User: The target is Gem-associated protein 7 from Mucorineae: MNAAERQLRERYLDLWLQATQDKPHMTFYMHGHTQVKGVFCSTDSENNRFRVDQLASPLGLYERVTLRGTDIDRIEYSLKKE
The starting antibody Fv is: VH: QVQLTESGPGLVAPSQSLSITCTVSGFSLTSSNIHWVRQPPGKGLEWLVVIYGPGVKVYNSALKSRLSISKDNSKSQVFLKMNSLQTDDTAMYYCARSNTMDYWGQGTTLTVSS VL: DIELTQSPATLSVTPGDSVSLSCRASQSVNNYLHWYQQKSHESPRLLIKYASTLESGIPSRFSGSGSGTDFTLSINSVETEDFGMYFCQQVNSFPITFGGGTKLEIK

The two are predicted to dock like this:
């Protein structure tokens, strides 16, 4: 791994470490066009799994879930300073 | 027997705030979800917000800046507040139970007029 | 937002006719679509849930079909109490959305 690739990897890991600290609300766009919302808790270094609390969907609320990264098409959340 | 009943002020001036109450019976708010839906006269239905049993809330993002939902489980009441009312907020306001919305209240009319 | 387009806007029929009402989604909602009836000055009434499951207490002349983007509510042999508005609703994604409705009226 060259120095440029190492720097990008470190910035990427710092992003997720900050998100793990902030516990932001996220919107997950799931395979099959389902949209769900919850509180991001953690992910692994390869983003294979996402720990999410209070996952809200139109079909119900789930207190604790682990989402598989391969089931997620896109994630949206706000980078807020408030 | 499941029952939902909305109550509100009826007539409100523009720029004022709406406060409406959904009173429920025959089930517990701690284990049920309550939705608010409105219907302008002669028009279709618009979903506003849900509050889940544990108190988690999801708002329609188009209205989120003006909406607030809360509840009192011991009084079996759900409260909807909407700020900065305009004439196009004139509608029938319904509360409905569960994600299938199988039970609806009779609705309460809000008119926003100067 | 998922847009639901209902057609026709108005359907004029004679009691005893059989009819079909269309609901089309702007993107797939799988089977997470419900149908409601609303008579004048009344609250909506759930008829069909999850595209095809008849709600308890609803007459068997009502049925639902479809999946993905194209859905149909069918009424076999319309009765006089069936006249009113019919709405579809998707519960696949936030925000929950409703169709614009089909008015079923006496010819």
């Amino acid at each position: 791994m060259n120095a440029a690739e190492r720097q990008l990897r470190e910035r990427y890991l710092d992003l997720w470490l900050q998100a793990t600290q902030d516990k932001p609300h996220m919107t997950f766009y799931m395979h099959g066009h389902t949209q769900v919302k919850g509180v991001f808790c953690s992910t692994d270094s390869e983003n294979n799994r996402f720990r999410v609390d209070q996952l809200a969907s139109p079909l119900g609320l789930y207190e604790r879930v682990t989402l598989r990264g391969t089931d997620i098409d896109r994630i949206e959340y706000s980078l807020k300073k408030e | 027997q499941v029952q939902l009943t909305e109550s509100g002020p009826g007539l409100v001036a523009p720029s004022q705030s709406l406060s409406i109450t959904c009173t429920v019976s025959g089930f517990s708010l701690t284990s049920s979800n309550i939705h608010w839906v409105r219907q302008p006269p002669g028009k279709g239905l618009e979903w506003l917000v849900v509050i889940y049993g544990p108190g988690v809330k999801v708002y329609n993002s188009a209205l989120k800046s003006r909406l607030s939902i809360s509840k009192d489980n011991s009084k079996s009441q759900v409260f909807l507040k909407m700020n900065s009312l305009q004439t196009d907020d004139t509608a029938m306001y319904y509360c409905a139970r569960s994600n299938t919305m199988d039970y609806w209240g009779q609705g309460t009319t809000l008119t926003v007029s100067s | 937002d998922i847009e639901l387009t209902q057609s026709p806007a108005t359907l004029s029929v004679t009691p005893g006719d059989s009819v079909s009402l269309s609901c089309r989604a702007s993107q797939s909602v799988n089977n997470y679509l419900h149908w409601y009836q609303q008579k004048s000055h009344e609250s909506p009434r759930l008829l069909i849930k999850y595209a095809s499951t008849l709600e308890s207490g609803i007459p068997s002349r009502f049925s639902g079909s479809g999946s993905g983007t194209d859905f149909t509510l069918s009424i076999n042999s319309v009765e006089t109490e069936d006249f009113g508005m019919y709405f579809c609703q998707q519960v696949n994604s936030f925000p929950i959305t409703f169709g614009g409705g089909t008015k079923l009226e006496i010819k």
Where do they meet?

Advisor: Mainly at the target's T34–V39 strand and Q54–L61 loop. The binder's heavy and light chain residues are marked HC and LC, numbered sequentially along each chain; unmarked residues are the target's. All structures and binding outcomes here come from computational prediction, not measurement.

User: What does HC N99S do?

Advisor: HC N99, in CDR-H3, rests against L59 and hydrogen-bonds to its backbone. Predicted binding is about level, so the starting design remains the incumbent. Serine keeps the packing but drops the bond, while LC S93 picks up Q35.

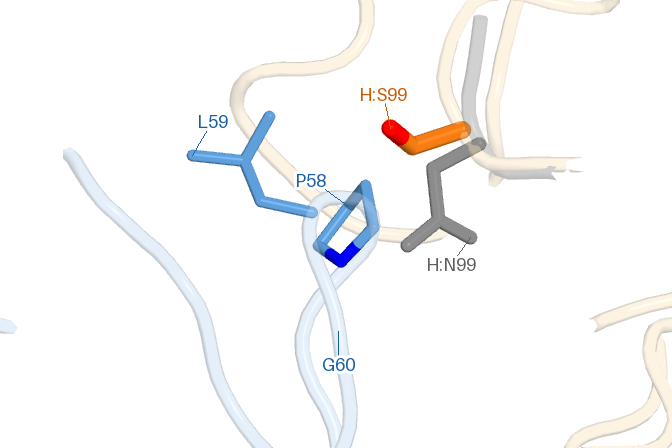
HC N99S beside target P58, L59 and G60, with the old side chain gray, the new orange and the target blue. Here and below, any dashes link polar atoms that lie close in one sampled model; the discussion ignores those that don't recur across predictions.

User: And HC V58F/N99S with LC N92A/F94W?

Advisor: HC V58, in CDR-H2, touches K37, and HC N99 holds L59. In CDR-L3, LC N92 grazes T34 and P58, while LC F94 covers A56, S57 and P58. Computed binding goes up, making this variant the incumbent.

HC F58 spans Q35, V36, K37 and A56. LC W94 lies against Q35, S57 and P58 and bonds to the Q35 backbone. HC S99 bonds to the backbone of P58 through G60, LC A92 stays peripheral, and LC S93 loses its H33 bond. The larger rings probably cover the strand better, though no mutation can be credited alone.

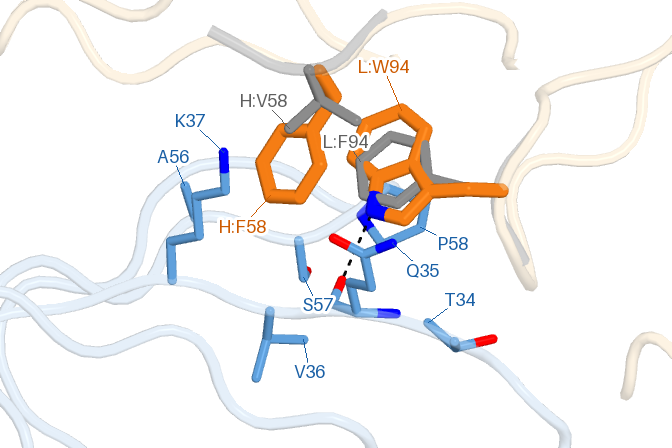
LC F94W and HC V58F near target T34–K37 and A56–P58, with the old binder overlaid on the new pose.

User: What about HC Y52T?

Advisor: HC Y52, in CDR-H2, sits against A56, G60 and L61 and bonds to the S57 backbone. Predicted binding is much weaker. No reliable pose emerges; threonine is probably too short to replace the ring.

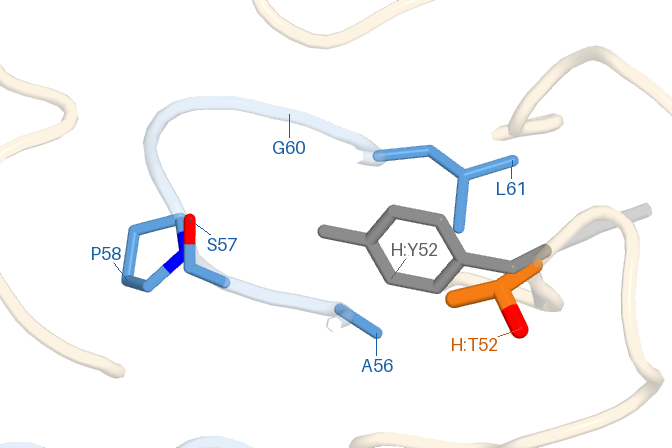
HC Y52T beside target A56, S57, G60 and L61.

User: And HC Y52F?

Advisor: This replaces the same tyrosine, with its loop packing and S57 bond. Predicted binding is stronger, and the mutation joins the incumbent. Phenylalanine retains A56, G60 and L61 without the bond, suggesting that the ring matters and the hydroxyl does not repay the cost of shedding water.

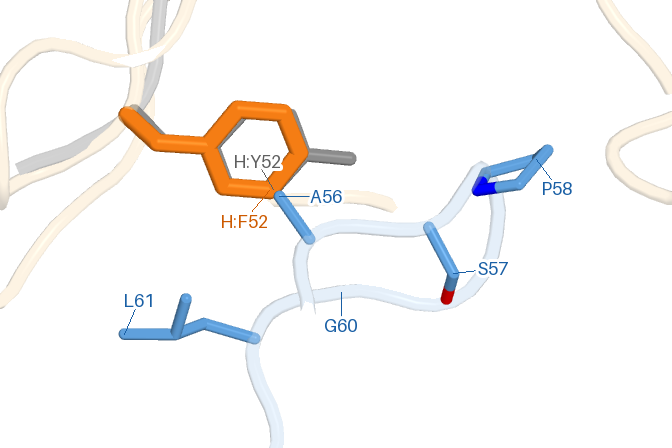
HC Y52F beside target A56, S57, G60 and L61.

User: How does HC F52L fare?

Advisor: HC F52 lies across A56, G60 and L61. With leucine, computed binding goes down sharply, and the binder cannot be placed with confidence. Hydrophobicity alone seems insufficient: a branched side chain may not substitute for a flat face.

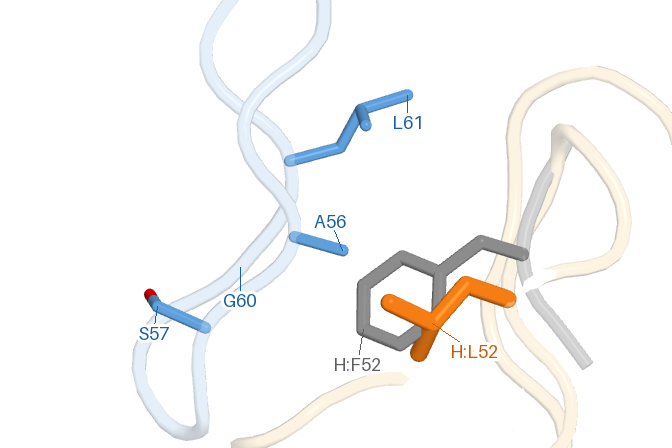
HC F52L near target A56, G60 and L61.

User: What happens with LC S93T?

Advisor: In the incumbent, LC S93 of CDR-L3 hydrogen-bonds to T34. Predicted binding hardly moves, so serine stays. Threonine keeps the bond and adds packing against T34, apparently to little benefit.

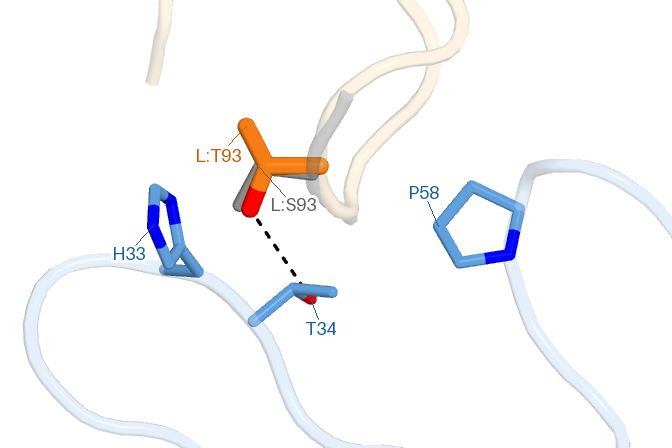
LC S93T near target H33, T34 and P58.

User: And HC F58Q?

Advisor: HC F58 bridges Q35, V36, K37 and A56. The variant has far weaker predicted binding. Glutamine retains only K37, and the pose shifts: HC V56 slides from K37 and A56 to Q54 and L61, HC K57 loses its backbone bond with K37, and LC Q27 meets H33. The ring likely holds CDR-H2 against the strand.

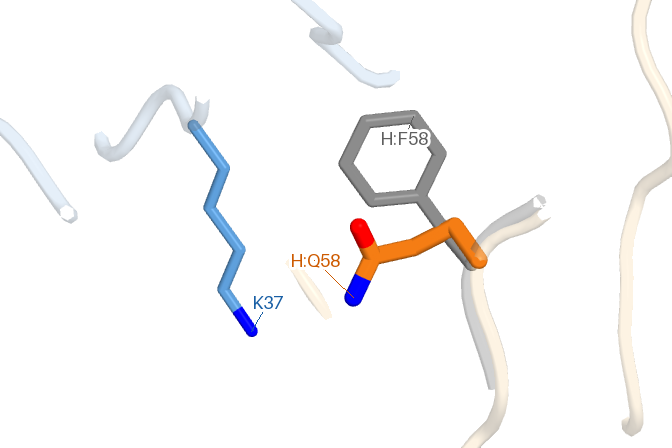
HC F58Q beside target K37, with the old binder overlaid on the new pose.

User: What about HC F52N/P54E/F58Q with LC A92I?

Advisor: HC F52 covers the loop, HC P54 touches Q54 and L61, HC F58 covers the strand, and LC A92 skims T34 and P58. Computed binding goes far down, leaving no trustworthy pose. Swapping both rings for polar groups is a plausible cause, since HC F58Q is already costly alone.

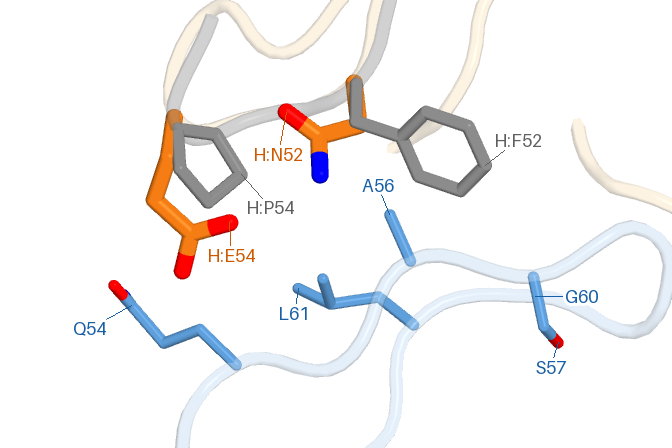
HC F52N/P54E near target Q54, A56, G60 and L61, with the variant overlaid on the earlier pose.

User: What does HC V56F do?

Advisor: HC V56, in CDR-H2, contacts K37 and A56. Computed binding goes up, and this becomes the incumbent. Phenylalanine keeps both and reaches H25, G38 and Q54, probably filling space between strands and loop that valine leaves open.

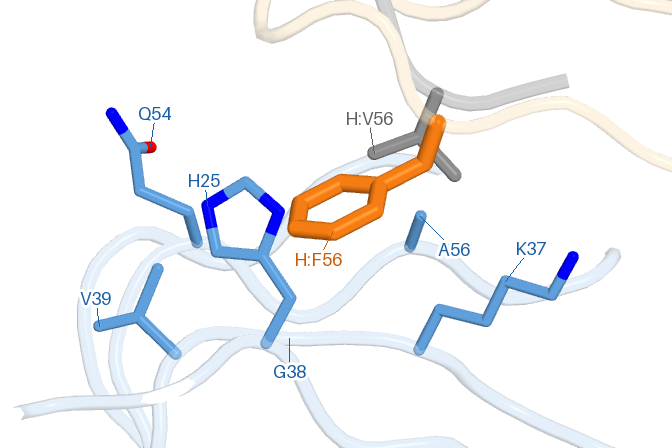
HC V56F among target H25, K37, G38, Q54 and A56.

User: And LC Y50D?

Advisor: LC Y50, in CDR-L2, only brushes L59. Predicted binding is essentially unchanged, and the incumbent stands. Aspartate makes no lasting contact, and HC S99 loses its P58 and G60 bonds, so neither those nor the tyrosine appear critical.

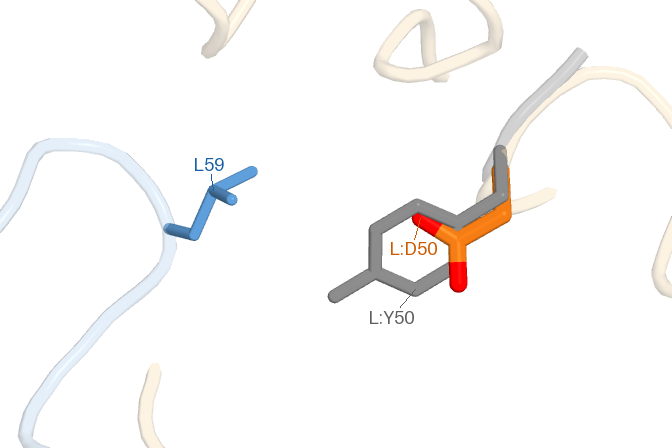
LC Y50D near target L59.

User: How about HC F58Y with LC Q27T/A92S/S93G?

Advisor: HC F58 contacts Q35 through K37 and A56. LC Q27, in CDR-L1, has no stable partner, while LC A92 and LC S93 graze T34 and P58. Predicted binding is much weaker.

Tyrosine bonds to the backbone of Q35, K37 and A56 but loses packing against V36 and A56; the new LC residues touch little or nothing. Burying a hydroxyl may be costly, or glycine may loosen CDR-L3, but these effects cannot be separated.

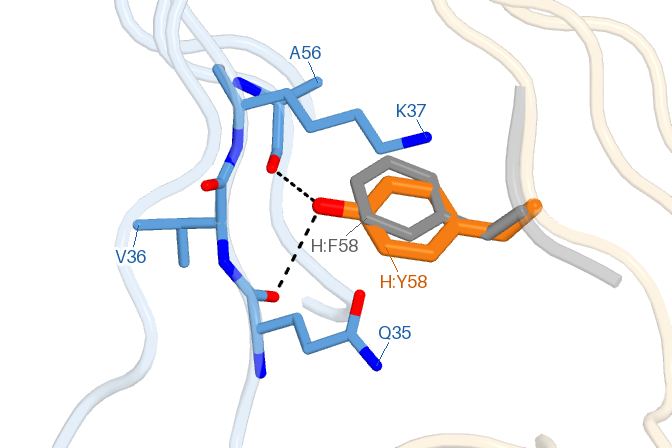
HC F58Y beside target Q35, V36, K37 and A56.

User: What does HC F52L do with HC F56 present?

Advisor: HC F52 still rests on A56, G60 and L61. Computed binding again goes down steeply, with no dependable pose. The nearby ring apparently cannot compensate.

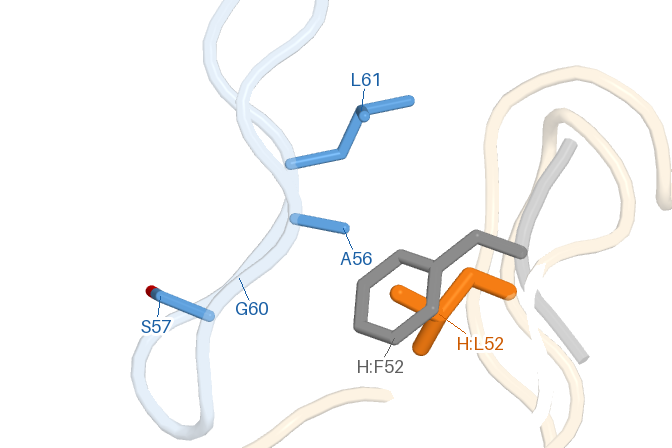
HC F52L beside target A56, S57, G60 and L61.

User: And HC P54H with LC V91I/S93I/W94F?

Advisor: HC P54 contacts Q54 and L61. LC V91 skims P58 and L59, LC S93 skims T34 and P58, and LC W94 holds Q35, S57 and P58. Predicted binding comes out far weaker.

Histidine adds a bond to the Q54 backbone, LC I91 packs against L59 and LC I93 against T34, but LC F94 loses Q35 entirely. That loss may outweigh the gains, although crowding by the other mutations could contribute.

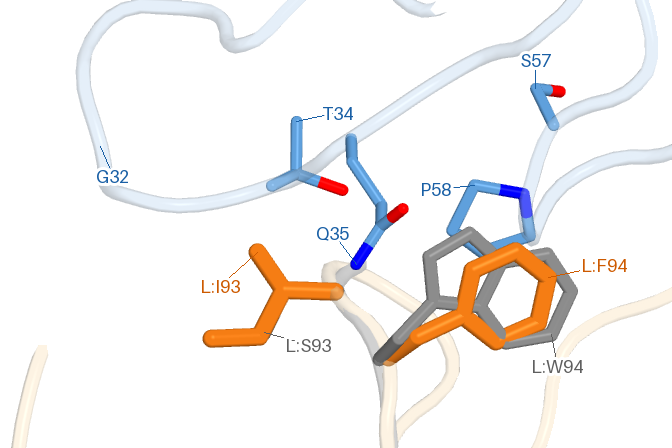
LC S93I/W94F near target T34, Q35, S57 and P58.

User: What about LC Y50M?

Advisor: LC Y50 lies at the fringe of L59. Computed binding holds about steady, so tyrosine stays. Methionine packs against L59, while HC S99 loses its P58 and G60 bonds. As with aspartate, the position looks tolerant.

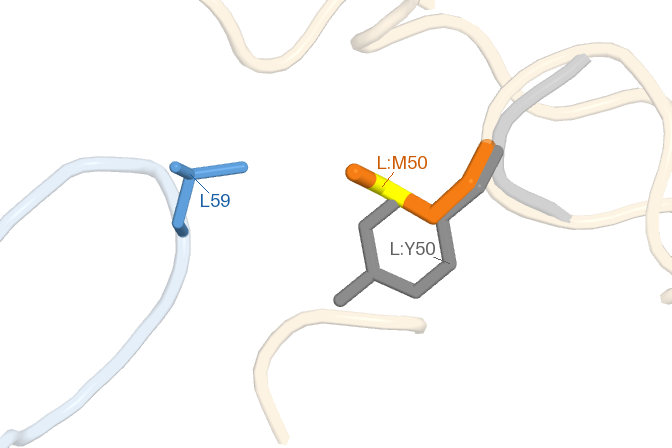
LC Y50M near target L59.

User: And HC P54G/F56V/F58V with LC A92T?

Advisor: HC P54 meets Q54 and L61, both rings contact K37 and its surroundings, and LC A92 grazes T34 and P58. Computed binding goes down heavily.

Glycine loses contact, HC V56 touches just Q54 and L61, HC V58 just K37, and LC T92 remains marginal. HC K57 and HC S99 lose hydrogen bonds, though LC Q27 gains some to G32 and H33. Reduced CDR-H2 packing is the likeliest explanation.

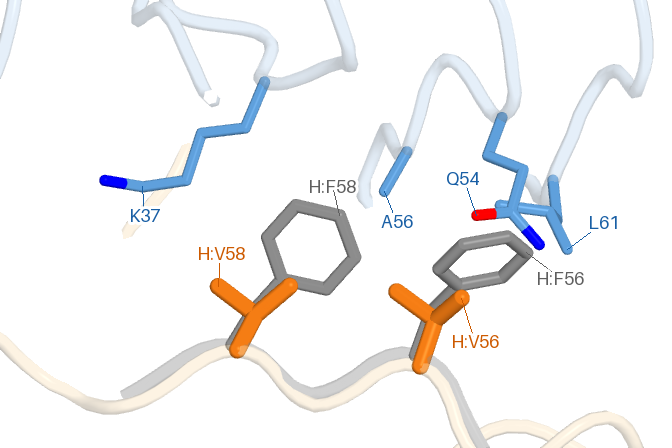
HC F56V/F58V near target K37, Q54, A56 and L61, with the old binder overlaid on the new pose.

User: How does HC F52M fare?

Advisor: HC F52 covers A56, G60 and L61. Predicted binding is weaker, though less drastically than with leucine. Methionine keeps A56 and G60 but misses L61, and HC S99 loses its P58 and G60 bonds. Its flexible chain may partly mimic the ring.

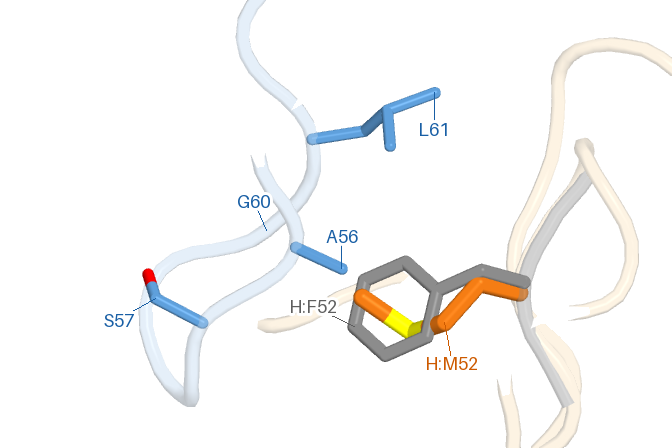
HC F52M near target A56, G60 and L61.

User: Which design is best overall?

Advisor: The one carrying HC Y52F/V56F/V58F/N99S and LC N92A/F94W. Its predicted binding is far stronger than the starting design's, with moderate confidence in the modelled interface.
Its sequence is: VH: QVQLTESGPGLVAPSQSLSITCTVSGFSLTSSNIHWVRQPPGKGLEWLVVIFGPGFKFYNSALKSRLSISKDNSKSQVFLKMNSLQTDDTAMYYCARSSTMDYWGQGTTLTVSS VL: DIELTQSPATLSVTPGDSVSLSCRASQSVNNYLHWYQQKSHESPRLLIKYASTLESGIPSRFSGSGSGTDFTLSINSVETEDFGMYFCQQVASWPITFGGGTKLEIK

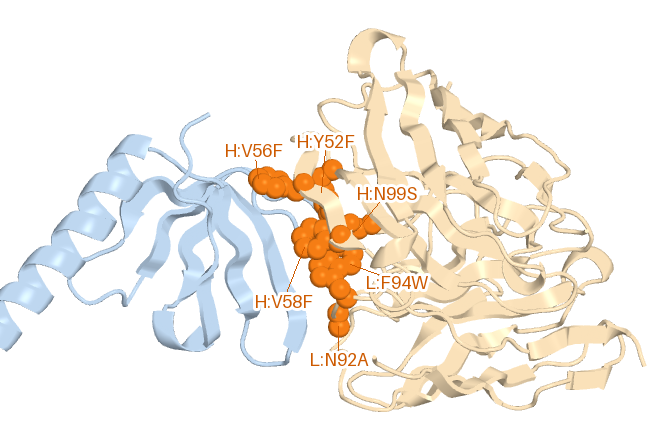
The whole complex, with the target pale blue, the binder pale orange and the mutated side chains as orange spheres.

User: What does this target want from a binder?

Advisor: The predictions favor three phenylalanines in CDR-H2: HC F52 on A56, G60 and L61, HC F56 reaching H25, G38 and Q54, and HC F58 along Q35–K37. They also favor a design with LC W94 and HC S99 bonding to target backbone, though tryptophan is never isolated and serine alone changes little. HC P54, HC K57 and LC Y32 supply supporting contacts, while LC position 50 tolerates change. The predictions argue against small, aliphatic or polar replacements for the CDR-H2 rings, and extra hydrogen bonds do not appear to make up for lost aromatic packing.